Scientist: Which surface does this nanobody cover on its target, a PilN domain-containing protein from Enterobacterales?

The target sequence is: MWLTALDSDATNGLRLRGLSRSPAAITQFERRLAGMPALPRLRLAEVTQRDDGLYSFHLAAQWGRDG

The starting nanobody is: QVKLQQSGGGLVQPGGSLRLSCAASESVSNVLAMGWYRQAPGNQRELVATIIHGGGTYYADSVKGRFTISRDNAKNTVYLQMNNLEPGDTAVYYCNLVAVTPPARLYEYWGQGTQVTVSS

Modelled complex:
């Protein structure tokens, strides 16, 4: 698993994009991030399997959301 | 190895102001967040403020409107401006940095702590 982008958006959001050979690795990474109080809760927004078999993923969150 | 060096803090009267600084010893790639925690004797460490990649900020309810977090990326430094201090703000303040390095390793770094004391 490796990250391909770290972005922000106009809503002061945080977005992580990456690739993985394993969906389980993506879920494990999401859980590690969720355990960090300094970060907003990053949720898996999208997972797409590419033609080459890799999983492209997108985690997204922002501060100030109800929840 | 990245080290976080804190400065500022000290003794101040209620209503006073202090500015905390936290400088990373080197540039850190893919910083997700920098922030400040505090711990008073007998209490658990609590998040005070954080600034995430792209500039979004969060403040604990107890400090909203009084504390401001800011970042100087050129100096690898985060600041906490603390205004209108109250005795309840007395604590050791810790700087924190969360980063992801290639391929996807998550790292967390802590400063050494600085005492803030608000007393008459």

Colleague: A largely hydrophobic one: the target's strand carrying Leu3 and Leu6, the helix with Phe29 and Leu33, the loop from Met36 to Pro40, and Trp63. Numbering runs sequentially along each chain, without an antibody scheme. Every structure and outcome here is a computed prediction, with no binding measurements behind it.

Scientist: After His53Val in CDR2, how well does the nanobody bind?

Colleague: Probably less well. Histidine lies against the target's Leu6, Asp7 and Leu14. Valine keeps only Leu6, and a new backbone hydrogen bond to Ser8 apparently cannot make up for its shorter reach.

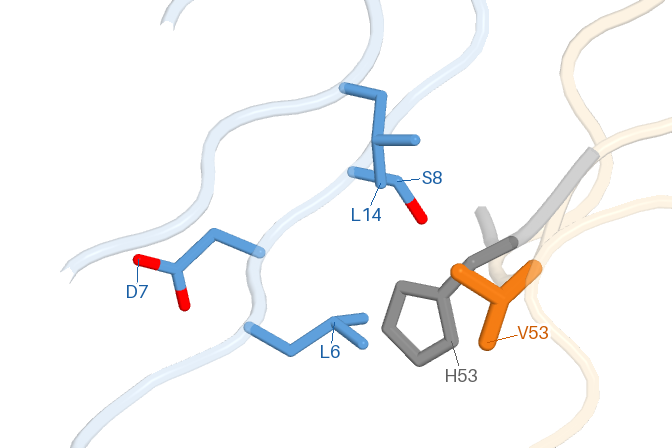
His53Val beside the target's Leu6, Asp7, Ser8 and Leu14, with the old side chain gray, the new one orange and target residues blue. Only one of the repeated predictions is pictured each time, with dashes for its possible hydrogen bonds; the text follows the consensus of the predictions, so the two can differ.

Scientist: Does the Ala33Leu mutant, in CDR1, bind more tightly than the starting design?

Colleague: No, predicted binding is far weaker. Alanine sits against the target's Ala38, and with leucine no reliable pose emerges. There may be too little room for a branched side chain.

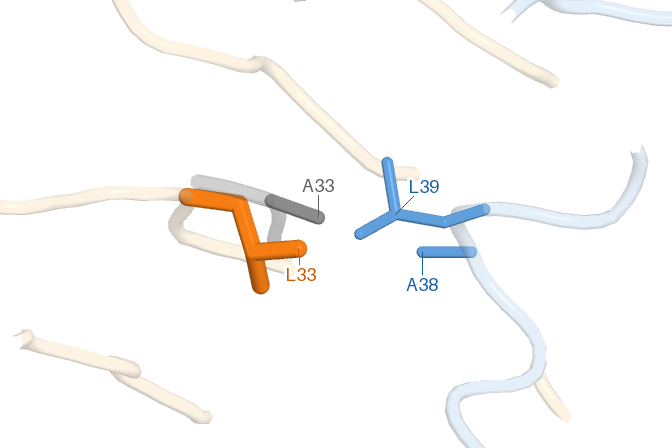
Ala33Leu with the target's Ala38 and Leu39.

Scientist: Does Tyr58Lys in CDR2 lose or gain affinity?

Colleague: It gains predicted affinity and becomes the current lead. Both residues rest on the target's Trp63, and lysine's flexible chain may fit that ring better. The contacts don't settle it, since two hydrogen bonds disappear elsewhere.

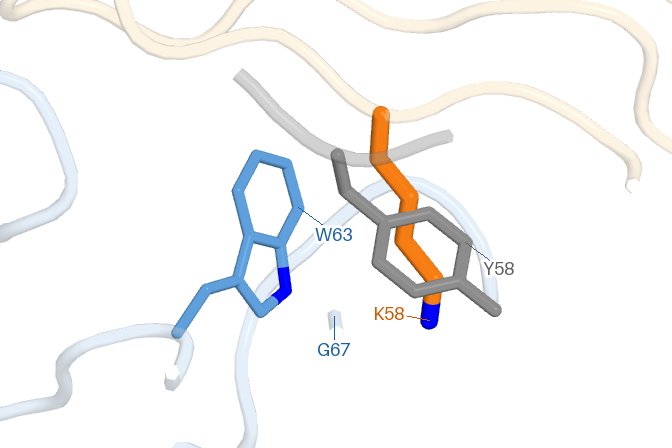
Tyr58Lys with the target's Trp63 and Gly67.

Scientist: Does Thr50His/Gly56Leu/Leu106Met leave affinity intact?

Colleague: No, predicted affinity drops sharply. Previously, Thr50 and Gly56 hydrogen-bond to the backbone of the target's Ala38 and Thr11, respectively, while Leu106 in CDR3 lies along its helix. The mutant has no dependable pose, and the blame cannot be divided.

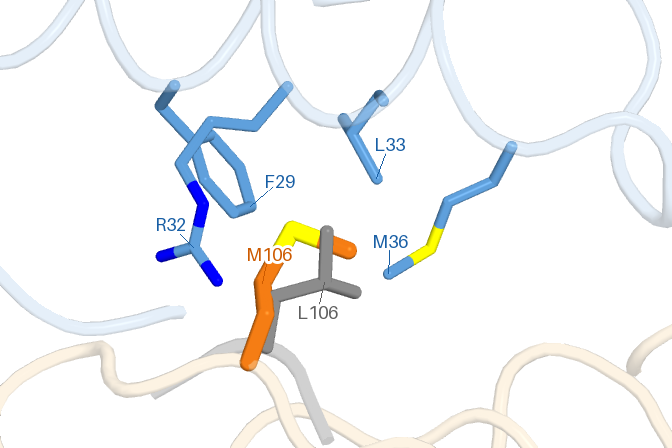
Leu106Met with the target's Phe29, Arg32, Leu33 and Met36.

Scientist: Does Gly54Asn in CDR2 improve recognition?

Colleague: No, modelled recognition worsens. Glycine only brushes the target's Ser8 and Thr11. Asparagine settles against Ser8, but the neighbouring His53 loses the target's Asp7, so a side chain here may disturb the loop.

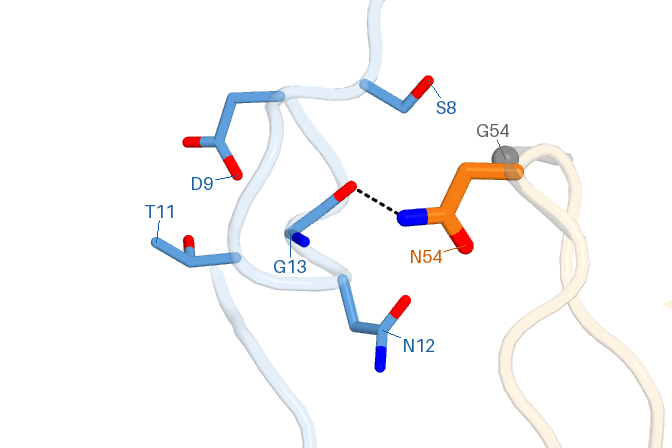
Gly54Asn with the target's Ser8, Asp9, Thr11, Asn12 and Gly13.

Scientist: What does Gly54Arg/Lys58Tyr/Pro103Arg do to target engagement?

Colleague: It probably weakens it. Arg54 forms a salt bridge with the target's Asp7, Tyr58 still meets Trp63, and position 103 stays peripheral. Undoing the favourable lysine and replacing Gly54 again could each contribute.

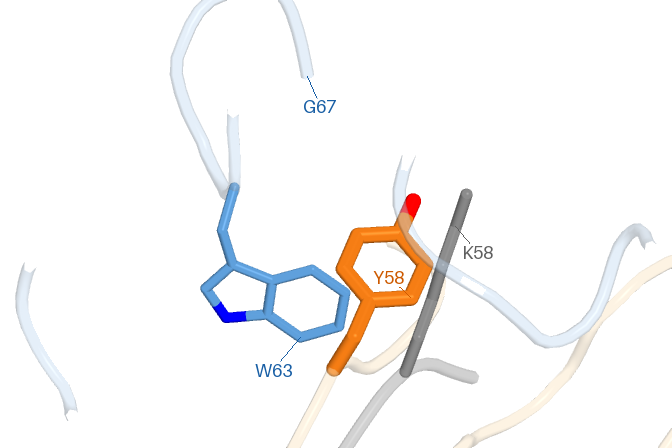
Lys58Tyr with the target's Trp63 and Gly67.

Scientist: How well does it bind after Ala33Met?

Colleague: Probably less well than the current lead. Methionine reaches the target's Leu39 as well as Ala38, but the binder's Thr50 stops packing on Ala38 and Ile52 leaves Pro40. Flexibility may let it fit where leucine cannot, at its neighbours' expense.

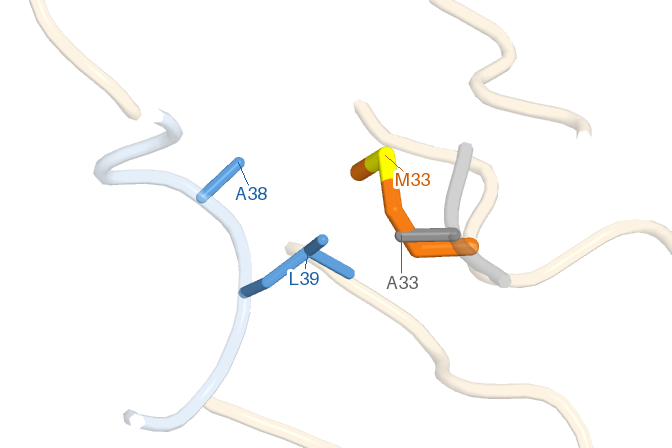
Ala33Met with the target's Ala38 and Leu39.

Scientist: Does Ala33Ser/Gly56Ser/Pro103Val bind more tightly?

Colleague: Yes, in the prediction, and all three carry forward. The new residues touch the target only lightly, and position 56 loses its backbone bond to Thr11. However, the binder's Asn30 gains Leu6, Ile52 gains Gly13, and Pro102 pairs with Leu3's backbone. The benefit may be indirect, with no single substitution isolated.

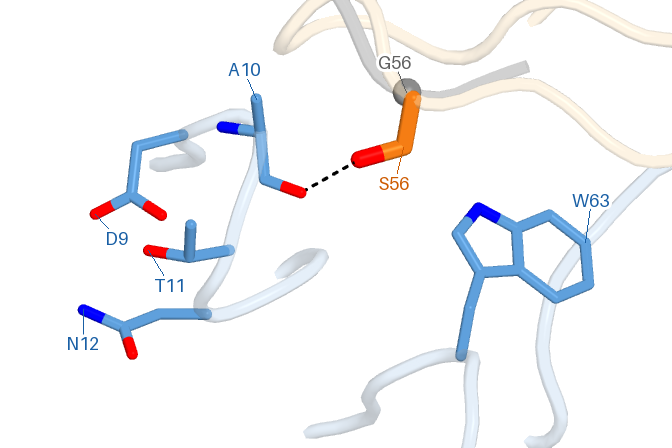
Gly56Ser with the target's Asp9, Ala10, Thr11, Asn12 and Trp63.

Scientist: Is affinity lost or gained with Ser33Asp?

Colleague: Much of the predicted affinity is lost. Aspartate presses on the target's Ala38 and Leu39, which serine only grazes, and the binder's Leu47 and Thr50 lose Ala38. Burying a charge against this nonpolar loop is probably costly.

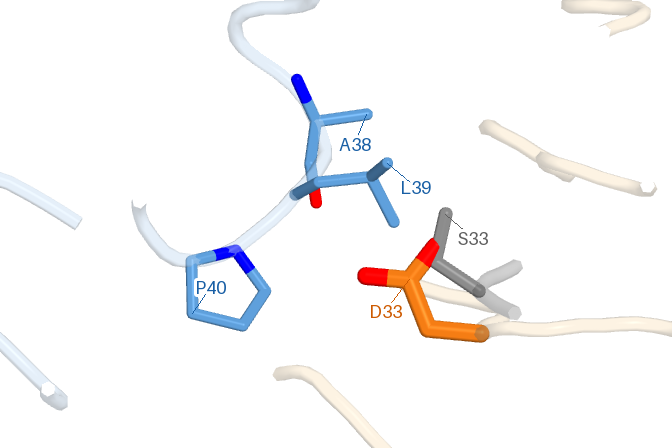
Ser33Asp with the target's Ala38, Leu39 and Pro40.

Scientist: Is affinity intact after Lys58Arg/Asn96Ile/Pro102Thr?

Colleague: Predicted affinity actually increases, making this the current lead. Arg58 stays on the target's Trp63 and adds a hydrogen bond to its backbone. In CDR3, Ile96 covers Pro37 where asparagine hardly touched the target, and Thr102 keeps the backbone pairing with Leu3. The binder's Ser33 and Tyr37 now bond to Ala38's backbone, replacing Thr50. The credit belongs to the set.

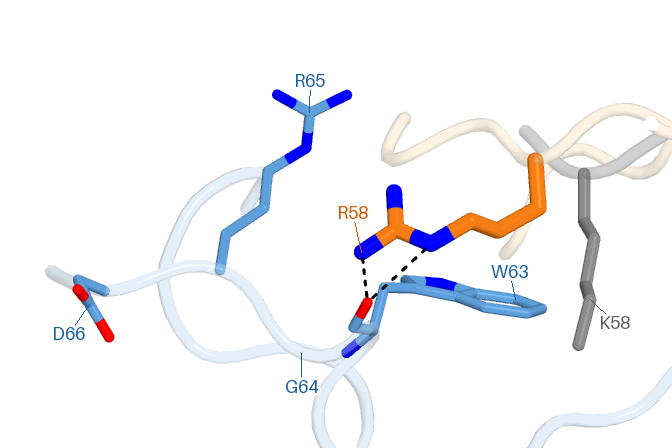
Lys58Arg with the target's Trp63, Gly64, Arg65 and Asp66.

Scientist: Does Arg58Leu improve recognition?

Colleague: No, modelled recognition is about the same, so arginine stays. Leucine loses the hydrogen bond but still lies on the target's Trp63, while Thr50 regains its bond to Ala38. Aliphatic contact with the ring seems to matter more than charge.

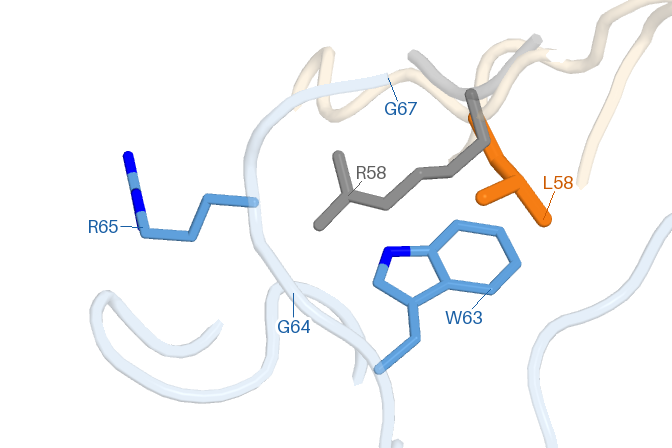
Arg58Leu with the target's Trp63, Gly64, Arg65 and Gly67.

Scientist: What follows for engagement from Thr50Gly/Ser56Arg/Leu106Phe?

Colleague: Probably much weaker engagement. Gly50 gives up threonine's contacts with the target's Ala38 and Trp63. Arg56 bonds to Thr11's backbone and lies on Trp63, which the binder's Arg58 leaves. Phe106 keeps leucine's partners. A gap at position 50 is a plausible, unproven cause.

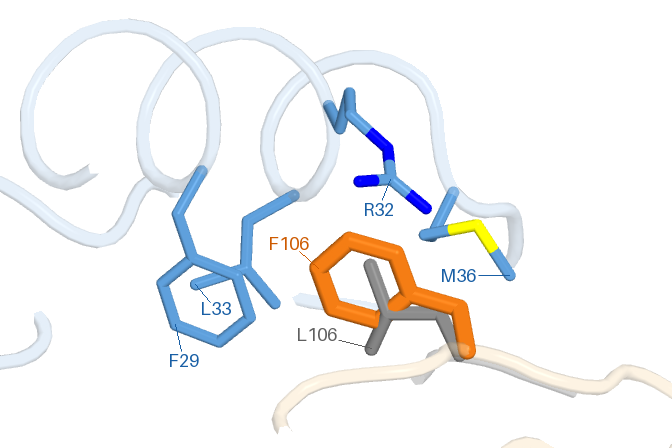
Leu106Phe with the target's Phe29, Arg32, Leu33 and Met36.

Scientist: How well does Leu32Thr/Arg105Glu/Tyr107Ala bind?

Colleague: Probably far less well. In CDR1, Leu32 spans the target's Leu6 and Leu39, whereas threonine reaches only Leu6, and the binder's Tyr37 and Ile96 lose Pro37. In CDR3, position 105 has no stable contact either way, and Ala107 loses tyrosine's faint touch on Met36.

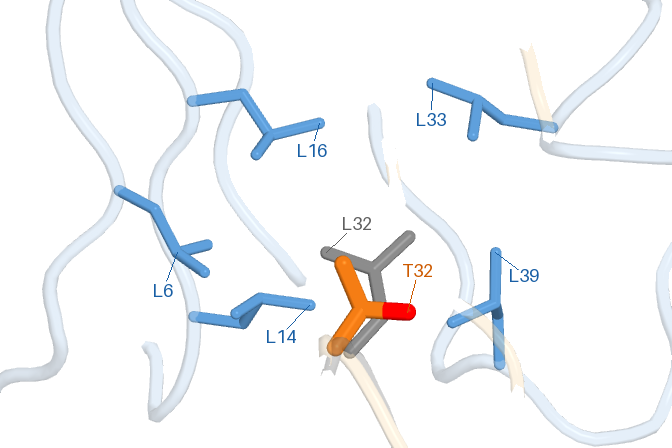
Leu32Thr with the target's Leu6, Leu14, Leu16, Leu33 and Leu39.

Scientist: Does Arg105Glu alone bind more tightly?

Colleague: No, predicted binding is essentially unchanged, and it is not kept. Neither side chain holds onto the target. That points to Leu32Thr, Tyr107Ala or both for the previous loss.

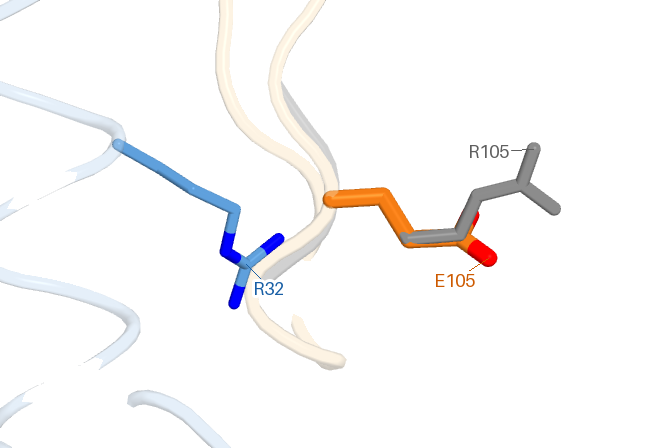
Arg105Glu with the target's Arg32.

Scientist: Does Ser33Gln/Val103Ala/Leu106Gln gain or lose affinity?

Colleague: It loses heavily in the prediction. Gln106 hydrogen-bonds to the target's Arg32 but abandons Phe29 and Leu33. Gln33 trades the bond to Ala38 for one to Pro37, and position 103 remains marginal. Lost hydrophobic cover and crowding at position 33 could both be responsible.

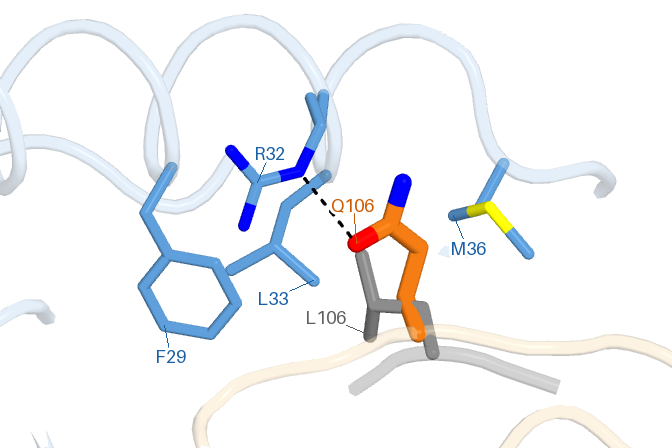
Leu106Gln with the target's Phe29, Arg32, Leu33 and Met36.

Scientist: Does Thr101Ser in CDR3 leave affinity intact?

Colleague: Yes, predicted affinity holds, and the current lead stays. Both residues just skim the target's Leu3, so threonine's methyl group seems dispensable.

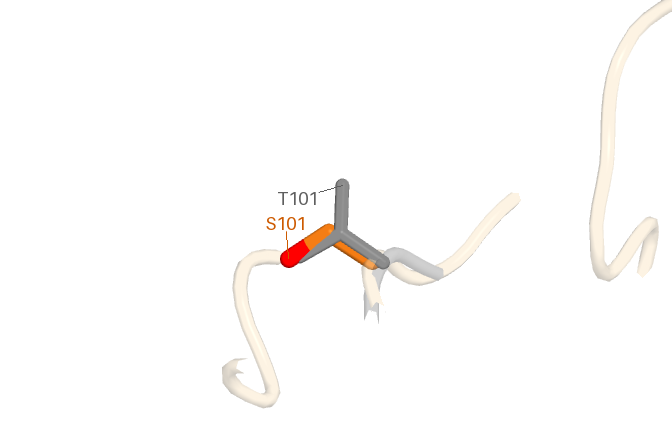
Thr101Ser, with no target residue near enough to be drawn.

Scientist: Is recognition improved by Leu32Asp/Val103Ser/Ala104Gly?

Colleague: No, modelled recognition is much worse. Asp32 loses leucine's hold on the target's Leu6 and Leu39, Gly104 loses alanine's packing on Leu3 and Phe29, and position 103 stays at the fringe. Stripping two hydrophobic contacts likely explains it, though their shares are unknown.

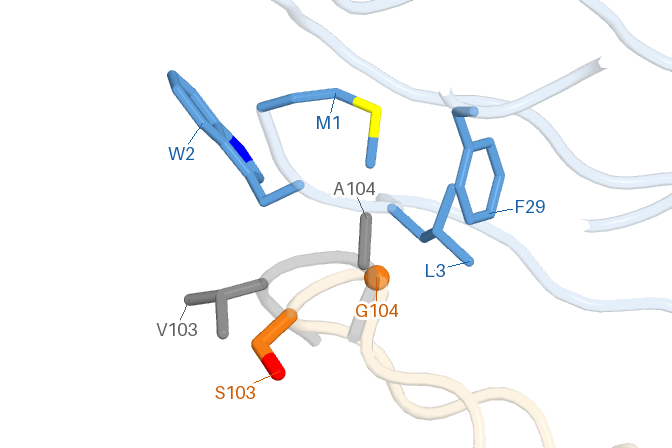
Ala104Gly and Val103Ser with the target's Met1, Trp2, Leu3 and Phe29.

Scientist: What is the consequence of Ser33Tyr/Val98Tyr/Leu106Asn for engagement?

Colleague: Probably much weaker engagement. The pose shifts, perhaps to accommodate two rings. Tyr33 lies on the target's Met36, Ala38 and Leu39 without serine's hydrogen bond. Tyr98 in CDR3 keeps Met36 but exchanges Pro37 and Leu39 for Leu33, and Asn106 nearly leaves the helix.

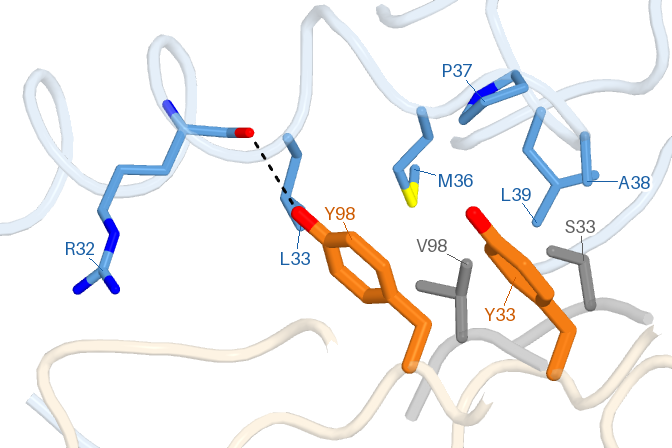
Val98Tyr and Ser33Tyr with the target's Arg32, Leu33, Met36, Pro37, Ala38 and Leu39.

Scientist: Which design is best overall?

Colleague: The one carrying Ala33Ser/Gly56Ser/Tyr58Arg/Asn96Ile/Pro102Thr/Pro103Val. It is predicted to bind far better than the start, with a confidently modelled interface.

Its sequence is: QVKLQQSGGGLVQPGGSLRLSCAASESVSNVLSMGWYRQAPGNQRELVATIIHGGSTRYADSVKGRFTISRDNAKNTVYLQMNNLEPGDTAVYYCILVAVTTVARLYEYWGQGTQVTVSS

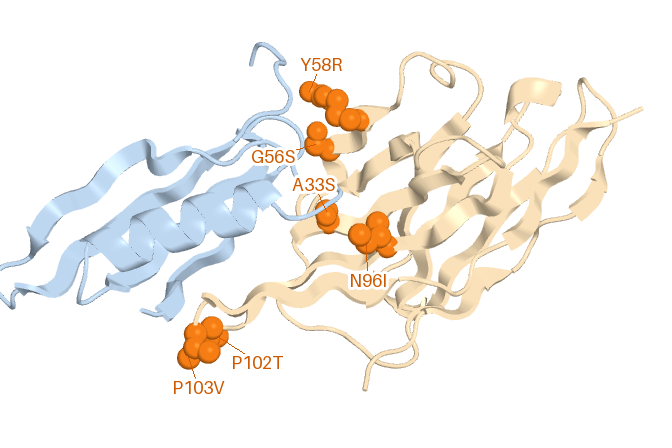
The final complex, with the target pale blue, the binder pale orange and side chains that differ from the start as orange spheres.

Scientist: So what does this target want from a binder?

Colleague: The predictions favour close-fitting hydrophobic cover, secured by hydrogen bonds to the target's backbone. The binder's Leu32 spans Leu6 and Leu39, Ile96 and Val98 cover the loop around Pro37, and Val100, Ala104 and Leu106 gather at Phe29. Its Ser33 and Tyr37 bond to Ala38, and Thr102 to Leu3.

Binder position 33 does best small and uncharged, 53 prefers histidine to valine, and 54 is best left as glycine. Against the target's Trp63, Thr50 is worth keeping, and position 58 suits lysine, arginine or leucine. Positions 101 and 105 tolerate the changes tried.

The predictions argue against bulk or charge at 33 and, less certainly because those substitutions come in groups, against polar residues at 32 or 106. An added hydrogen bond or salt bridge does not appear to repay lost packing on this surface.